The binder in this study, a nanobody, covers a surface of the transcriptional regulator YqjI from Eubacteriales that is part helix and part strand. The helix presents aromatic and aliphatic side chains, while the neighbouring strands offer charged groups and exposed backbone.

Target sequence: MANRNLYRIEMLILKVLEEDDCYGYQLTQTIKEKTGGQIVLKEGTLYPVLYRLLDQGFITDRKELVGRRQTRVYYHLEPAGKEHLDKLIEDYYGLVDAIQCILGSR

Starting nanobody: QVQLVESGGGLVQAGGSLRLSCAASGIDFEDSIMGWYRQAPGKERELVAGIPVDEDDKYYADSVKGRFTISRDNAKNTVYLQMNSLKPEDTAVYYCAAKEAGSSSGFYWGQGTQVTVSS

Backbone model:
């Protein structure tokens, strides 16, 4: 039950996509696995963010056939999305550094 | 020229049902992600339901899950939103949205259809 206010969900999604194209279930599973179960994105959180990223042109989608009768929608990070990701990461660590000024080094 | 035309909105009592339709033209419908958004007065537009090319990955907002069903008919280039057990808080303008796979140009939008749910 992570509180999303400290970081932007799209940062995590774009970072995973930087490494490889993924479909929705892969995104949630990869984030869950990499964070040791601490961050589990629900459908109510994941898909509104994906649709926003698609609308902004930060990611694109493609249909792929999986087997004979199924398709999946894979998401792909675009150059504009990579620029956005880099800014999100910079903003996140800037925030962490600012908070550290109050909390002190530990 | 892409056109999305919504229909089926109206006034309904709480507990009732409506079925919205969105007819698409000028788009590769079969290879498009489709969605329904809504916007109540003074609020931001929110994604209510989404249906990708593959129907297995349908999305519903928590506020409508179990009550609304999105579906598509590729032969008719039409996406539907079946709305059951309607509540006054479902009152909004409902918009159809579409995006072709592989495009970075963002979503196309319909003009919207009003849904009003009275108590």
């Amino acid at each position: 039950m992570a509180n999303r206010n400290l970081y932007r969900i799209e940062m995590l999604i774009l970072k995973v996509l930087e490494e490889d194209d993924c479909y929705g279930y892969q995104l949630t599973q990869t984030i869950k696995e990499k964070t040791g179960g601490q961050i589990v994105l629900k459908e109510g959180t994941l898909y509104p963010v994906l649709y926003r990223l698609l609308d902004q042109g930060f990611i694109t989608d493609r249909k792929e056939l999986v087997g004979r009768r199924q398709t999946r929608v894979y998401y792909h990070l675009e150059p504009a999305g990579k620029e956005h990701l880099d800014k999100l990461i910079e903003d996140y660590y800037g925030l962490v550094d600012a908070i550290q000024c109050i909390l002190g080094s530990r | 020229q892409v056109q999305l035309v919504e229909s089926g909105g109206g006034l309904v009592q709480a507990g009732g049902s409506l079925r919205l339709s969105c007819a698409a033209s000028g788009i590769d419908f079969e290879d498009s992600i489709m969605g329904w958004y809504r916007q109540a007065p003074g609020k931001e537009r929110e994604l209510v339901a989404g249906i990708p090319v593959d129907e297995d990955d349908k999305y519903y907002a928590d506020s409508v899950k179990g009550r609304f069903t999105i579906s598509r008919d590729n032969a008719k280039n039409t996406v539907y939103l079946q709305m059951n057990s309607l509540k006054p808080e479902d009152t909004a303008v409902y918009y159809c949205a579409a995006k072709e796979a592989g495009s970075s140009s963002g979503f196309y939008w319909g003009q919207g259809t009003q849904v009003t749910v009275s108590s």

Residues are numbered sequentially along each chain, not by an antibody scheme. Binder Ile33, Leu47, Tyr59 and Phe107 meet the helix around target Tyr51, while the CDR loops also reach target Asp61, Lys63 and Thr71 on the strands. Every structure and outcome here is computed, not measured. Each design changes the template, meaning the best binder so far, and is compared with it.

## Design 1: I33L and S104P

Binder Ile33 in CDR1 packs against target Tyr51 and Asp61, and Ser104 in CDR3 grazes target Gly57 and Thr60. Per the model, binding after I33L and S104P moves downward.

Leu33 keeps only Tyr51, and Pro104 makes no steady contact. Binder Gly102 loses its backbone hydrogen bond to Asp61, which may explain the decline, though this design cannot separate the two changes.

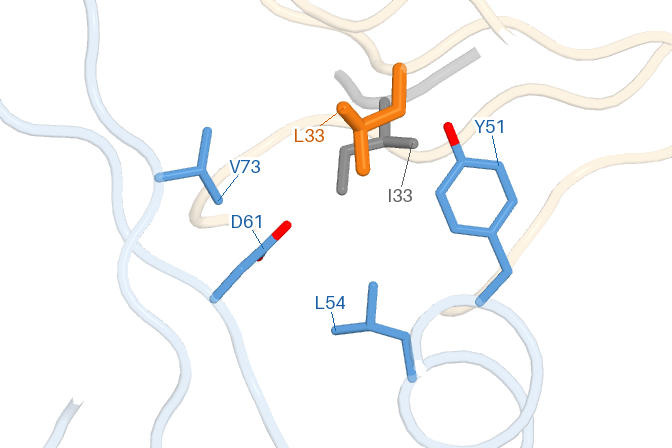
I33L beside target Tyr51, Leu54, Asp61 and Val73, with the old side chain gray, the new one orange and the target blue. Dashes in these pictures mark polar contacts in a single prediction; the text goes by what most predictions agree on, which may be fewer bonds.

## Design 2: P52I

Binder Pro52 in CDR2 lightly touches target Val73. In the P52I variant, the predicted interaction is weakened.

Ile52 only brushes target Tyr47, Val73 and Tyr75. Binder Val53 leaves target Lys63, and new polar contacts elsewhere do not compensate. Proline's ring may help hold the loop in shape.

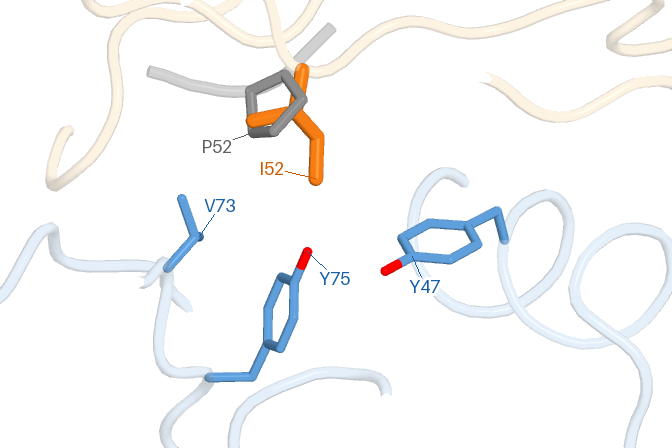
P52I with target Tyr47, Val73 and Tyr75.

## Design 3: V53N and S104P

Binder Val53 in CDR2 rests on target Lys63, while Ser104 skims target Gly57 and Thr60. If the binder takes on V53N and S104P, its engagement will likely be preserved.

The pose, however, is different. Asn53 grazes target Gly44, and Pro104 meets target Tyr25 and makes a backbone hydrogen bond to Arg72. Similar outcomes can conceal different interfaces, and the template stays.

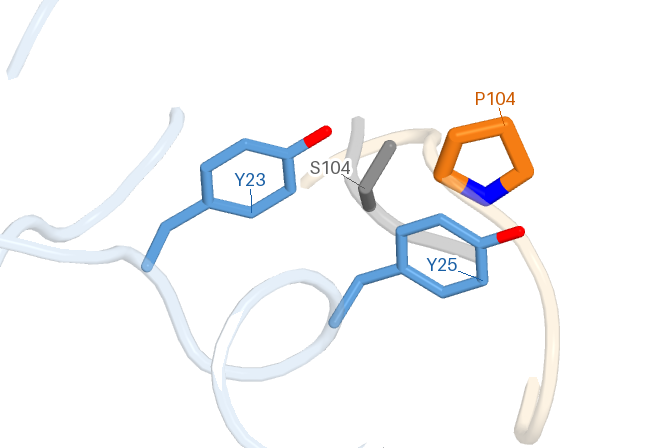
S104P with target Tyr23 and Tyr25.

## Design 4: S104V

Binder Ser104, with its faint contacts to target Gly57 and Thr60, now changes alone. Modelled binding after S104V moves sharply downward.

The model cannot place this binder reliably. Such faint contacts do not explain so large a loss.

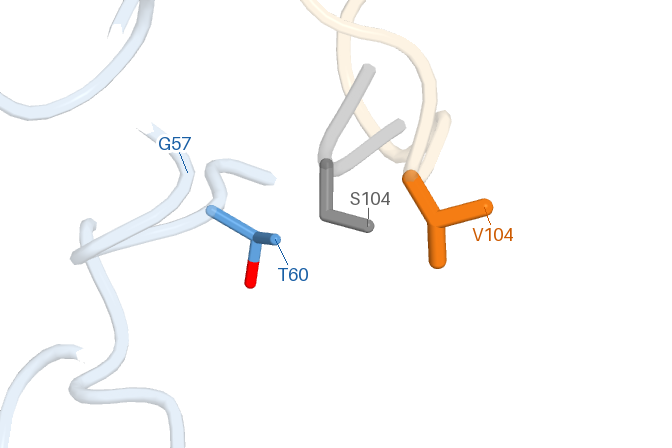
S104V with target Gly57 and Thr60.

## Design 5: Y59D

Binder Tyr59 in CDR2 lies across target Glu43, Gly44, Tyr47 and Pro48. In the Y59D variant, the predicted interaction is greatly weakened.

No dependable pose emerges. Aspartate probably cannot replace the ring's broad packing surface, and it may repel Glu43.

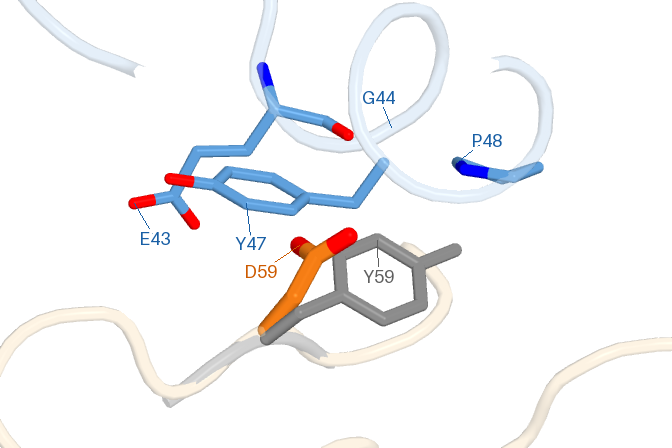
Y59D with target Glu43, Gly44, Tyr47 and Pro48.

## Design 6: E100D and G102Y

In CDR3, Glu100 brushes target Asp61, and Gly102 bonds to it backbone to backbone. With E100D and G102Y, engagement will likely be severely impaired.

The predicted placement is uncertain. Tyrosine may not fit where glycine approaches the strand so closely, but shortening Glu100 could also contribute.

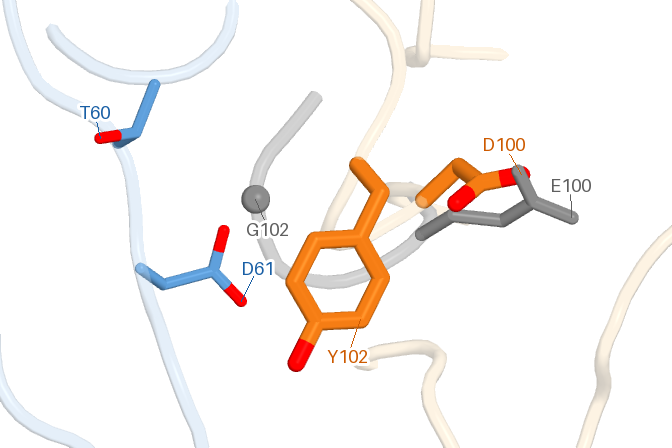
G102Y and E100D with target Thr60 and Asp61.

## Design 7: F107E

Binder Phe107 in CDR3 packs against target Tyr51, Leu54 and Asp55, and its backbone hydrogen-bonds to Asp55. Per the model, binding after F107E falls steeply.

There is no trustworthy pose. The change trades a hydrophobic ring for a negative charge, probably a poor match for this largely nonpolar patch.

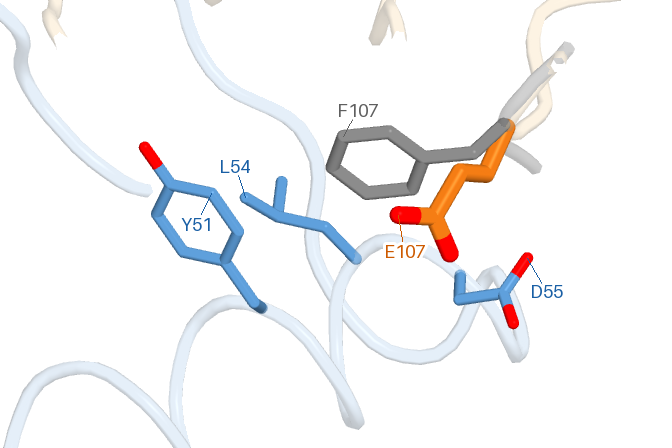
F107E with target Tyr51, Leu54 and Asp55.

## Design 8: I33L

Binder Ile33, against target Tyr51 and Asp61, now changes alone. In the I33L variant, the predicted interaction is greatly strengthened, and this becomes the template.

Leu33 touches only Tyr51, and binder Asp31 loses its salt bridge to target Lys63, so the contacts do not explain the gain. Leucine's branching may simply fit better. The comparison also points to S104P as the liability in design 1.

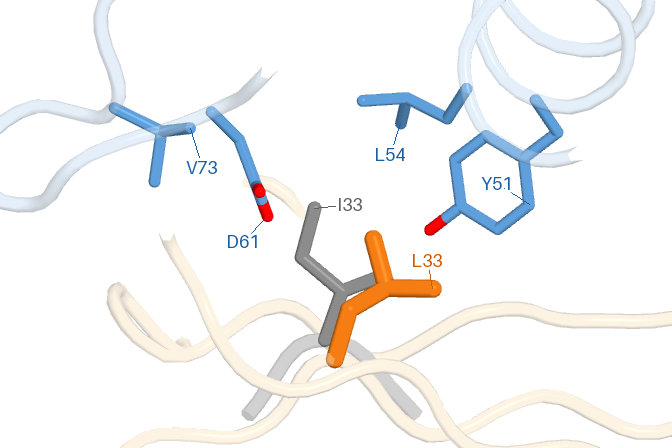
I33L with target Tyr51, Leu54, Asp61 and Val73.

## Design 9: V53K

Binder Val53 packs against target Lys63. If the binder takes on V53K, its engagement will likely be much impaired.

Lys53 only grazes target Thr71, and the pose shifts. Binder Asp28 and Asp31 form salt bridges with Lys63, but CDR3 loses hydrogen bonds to target Asp61 and Asp55. Repulsion between the two lysines may drive the shift.

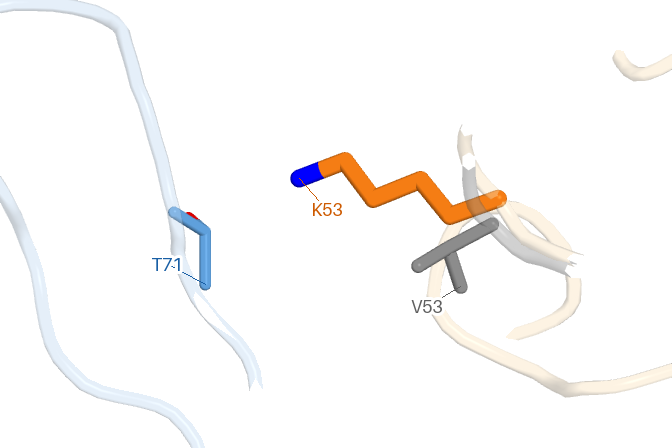
V53K with target Thr71.

## Design 10: S103D and F107R

Binder Ser103 in CDR3 skims target Thr60, while Phe107 covers target Tyr51, Leu54 and Asp55. Computed binding after S103D and F107R moves far downward.

The binder finds no convincing position. Losing the ring is a plausible cause, even though arginine could pair with Asp55, but S103D may share the blame.

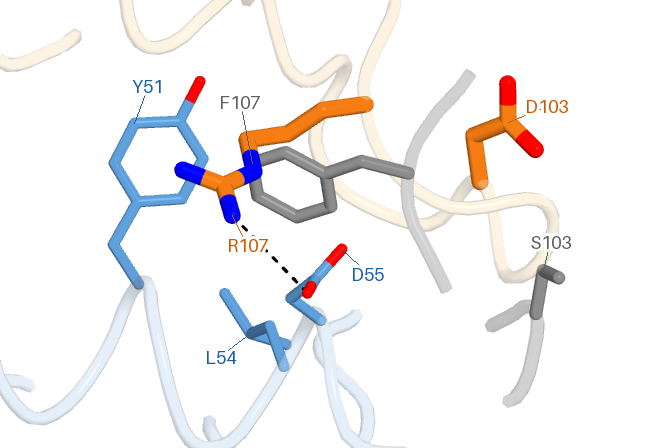
F107R and S103D with target Tyr51, Leu54 and Asp55.

## Design 11: D31E

Binder Asp31 in CDR1 has no steady contact in the current template. In the D31E variant, the predicted interaction is preserved.

The longer Glu31 forms a salt bridge with target Lys63. Such pairs often add little when water competes for both charges, and the change is not kept.

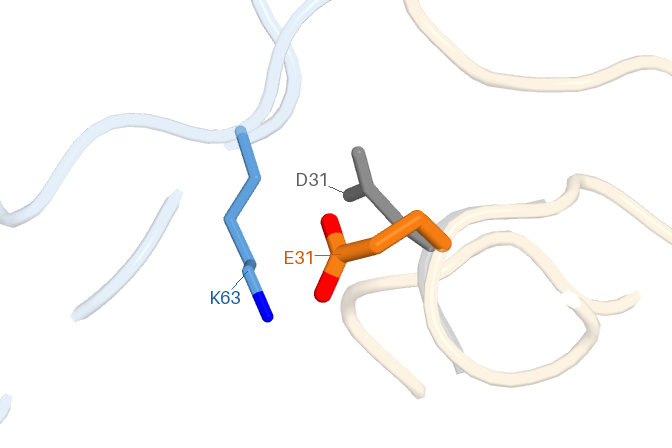
D31E with target Lys63.

## Design 12: Y59W

Binder Tyr59 now rests on target Tyr47 and Pro48. With Y59W, engagement will likely be heavily impaired.

Trp59 keeps both and adds target Gly44, but the pose shifts. Binder Val53, Lys99 and Ala101 lose their packing on target Lys63, Leu54 and Asp61, respectively. The larger ring seems to gain locally at the expense of the overall fit.

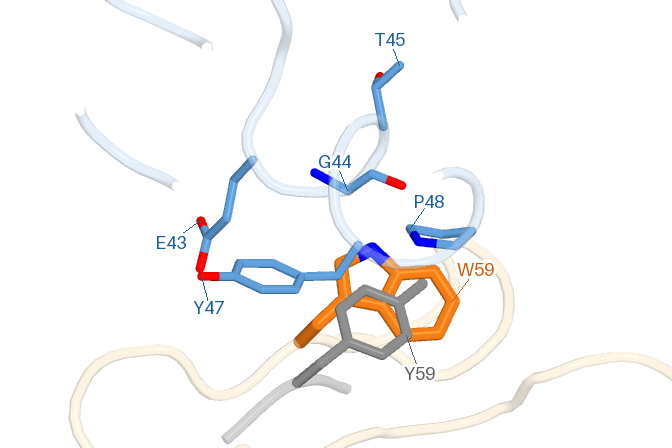
Y59W with target Glu43, Gly44, Thr45, Tyr47 and Pro48.

## Design 13: G102P

Binder Gly102 hydrogen-bonds through its backbone to target Asp61. Per the model, binding after G102P drops sharply.

No reliable complex is predicted. Proline lacks an amide hydrogen and restricts the backbone, so it probably disrupts this pairing. As in design 6, the site may also lack room for a side chain.

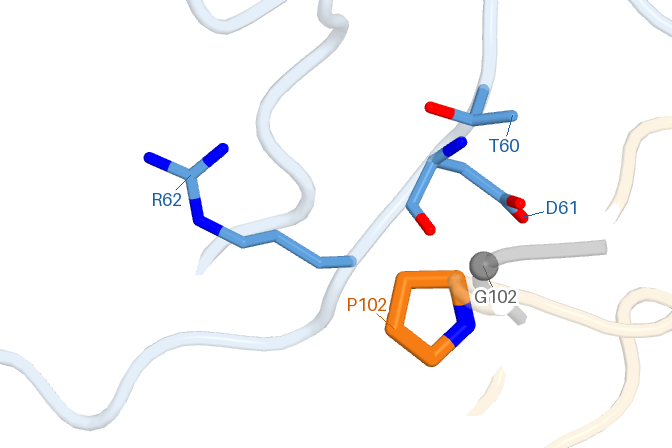
G102P with target Thr60, Asp61 and Arg62.

## Design 14: F107N

Binder Phe107 sits on target Tyr51, Leu54 and Asp55. In the F107N variant, the predicted interaction is greatly weakened.

The pose is again uncertain. Asparagine is neutral, so the loss of hydrophobic packing explains the results at this position better than charge does.

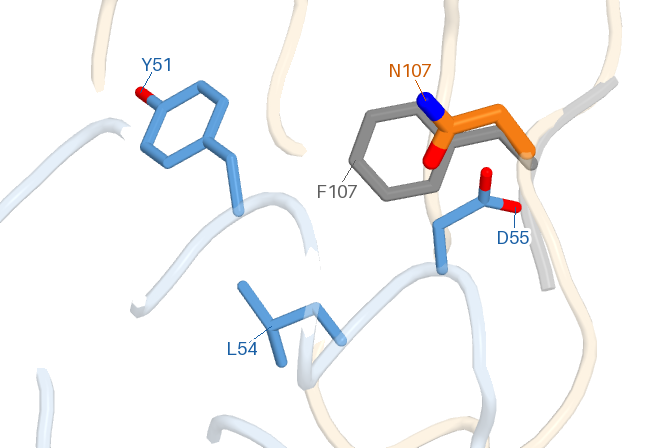
F107N with target Tyr51, Leu54 and Asp55.

## Design 15: D54S and S104V

Binder Asp54 in CDR2 packs against target Thr71, and Ser104 brushes target Gly57, Thr60 and Glu78. If the binder takes on D54S and S104V, its engagement will likely be enhanced. Both changes join the template.

Ser54 keeps the packing and hydrogen-bonds to the side chain and backbone of Thr71, while Val104 packs against Glu78. A small hydroxyl seems well suited to this strand, but neither change can be credited alone. S104V fared badly in design 4, so its effect appears to depend on the rest of the binder.

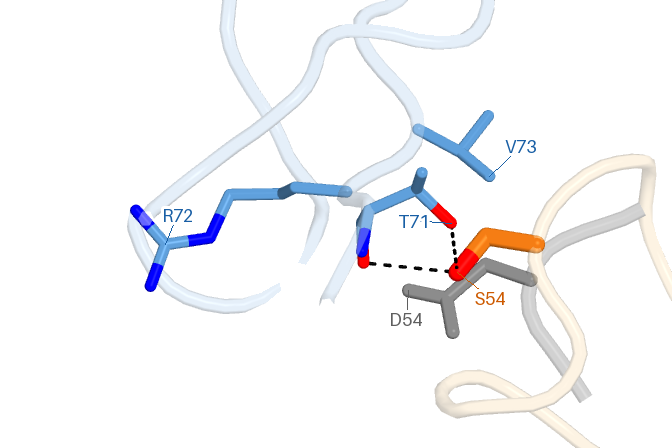
D54S with target Thr71, Arg72 and Val73.

## Design 16: P52I

Binder Pro52 now packs against target Val73. Modelled binding after P52I moves steeply downward.

Ile52 turns to target Tyr47 and the pose shifts. Binder Val53 leaves target Lys63, as in design 2, and Gly102 loses its backbone pairing with target Asp61. This again suggests that proline positions CDR2.

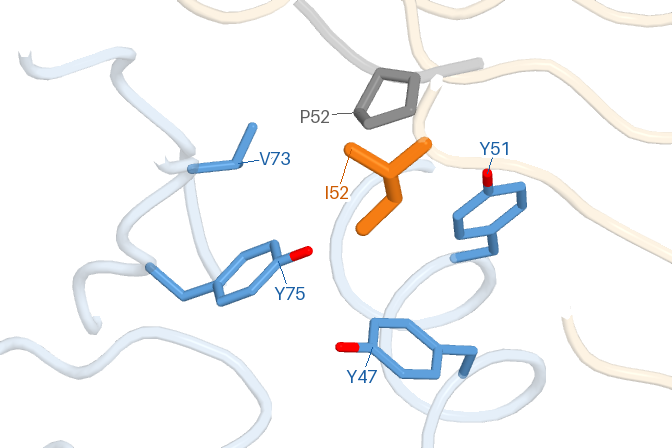
P52I with target Tyr47, Tyr51, Val73 and Tyr75.

## What the target wants

The best binder is design 15, carrying I33L, D54S and S104V. It is predicted to bind far better than the start, with a confidently modelled interface.

Final nanobody: QVQLVESGGGLVQAGGSLRLSCAASGIDFEDSLMGWYRQAPGKERELVAGIPVSEDDKYYADSVKGRFTISRDNAKNTVYLQMNSLKPEDTAVYYCAAKEAGSVSGFYWGQGTQVTVSS

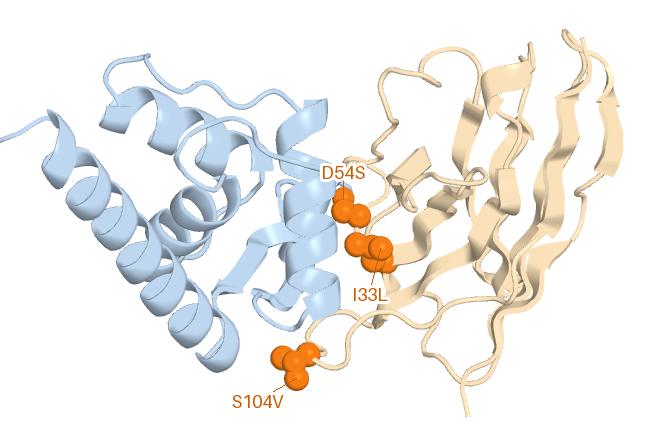
The final complex, with the target pale blue, the binder pale orange and the side chains changed by I33L, D54S and S104V as orange spheres.

On the helix, the predictions favor hydrophobic side chains of well-matched size: binder Leu33 on target Tyr51, Tyr59 on target Tyr47 and Pro48, and Phe107 on target Tyr51, Leu54 and Asp55. Framework Leu47 also packs here, though it is never varied.

On the strands, they favor compact residues: binder Gly102 for backbone pairing with target Asp61, and Pro52 and Val53 against target Val73 and Lys63. Binder Lys99, also never varied, forms a salt bridge with Asp61. Ser54 at target Thr71 and Val104 at target Glu78 are supported only as a pair, alongside Leu33.

The predictions disfavor polar replacements for binder Phe107, aspartate or tryptophan at 59, isoleucine at 52, lysine at 53 and giving up Gly102. An extra salt bridge to target Lys63 brings no predicted benefit, least of all when it comes with a shift that loosens CDR3 from Asp61.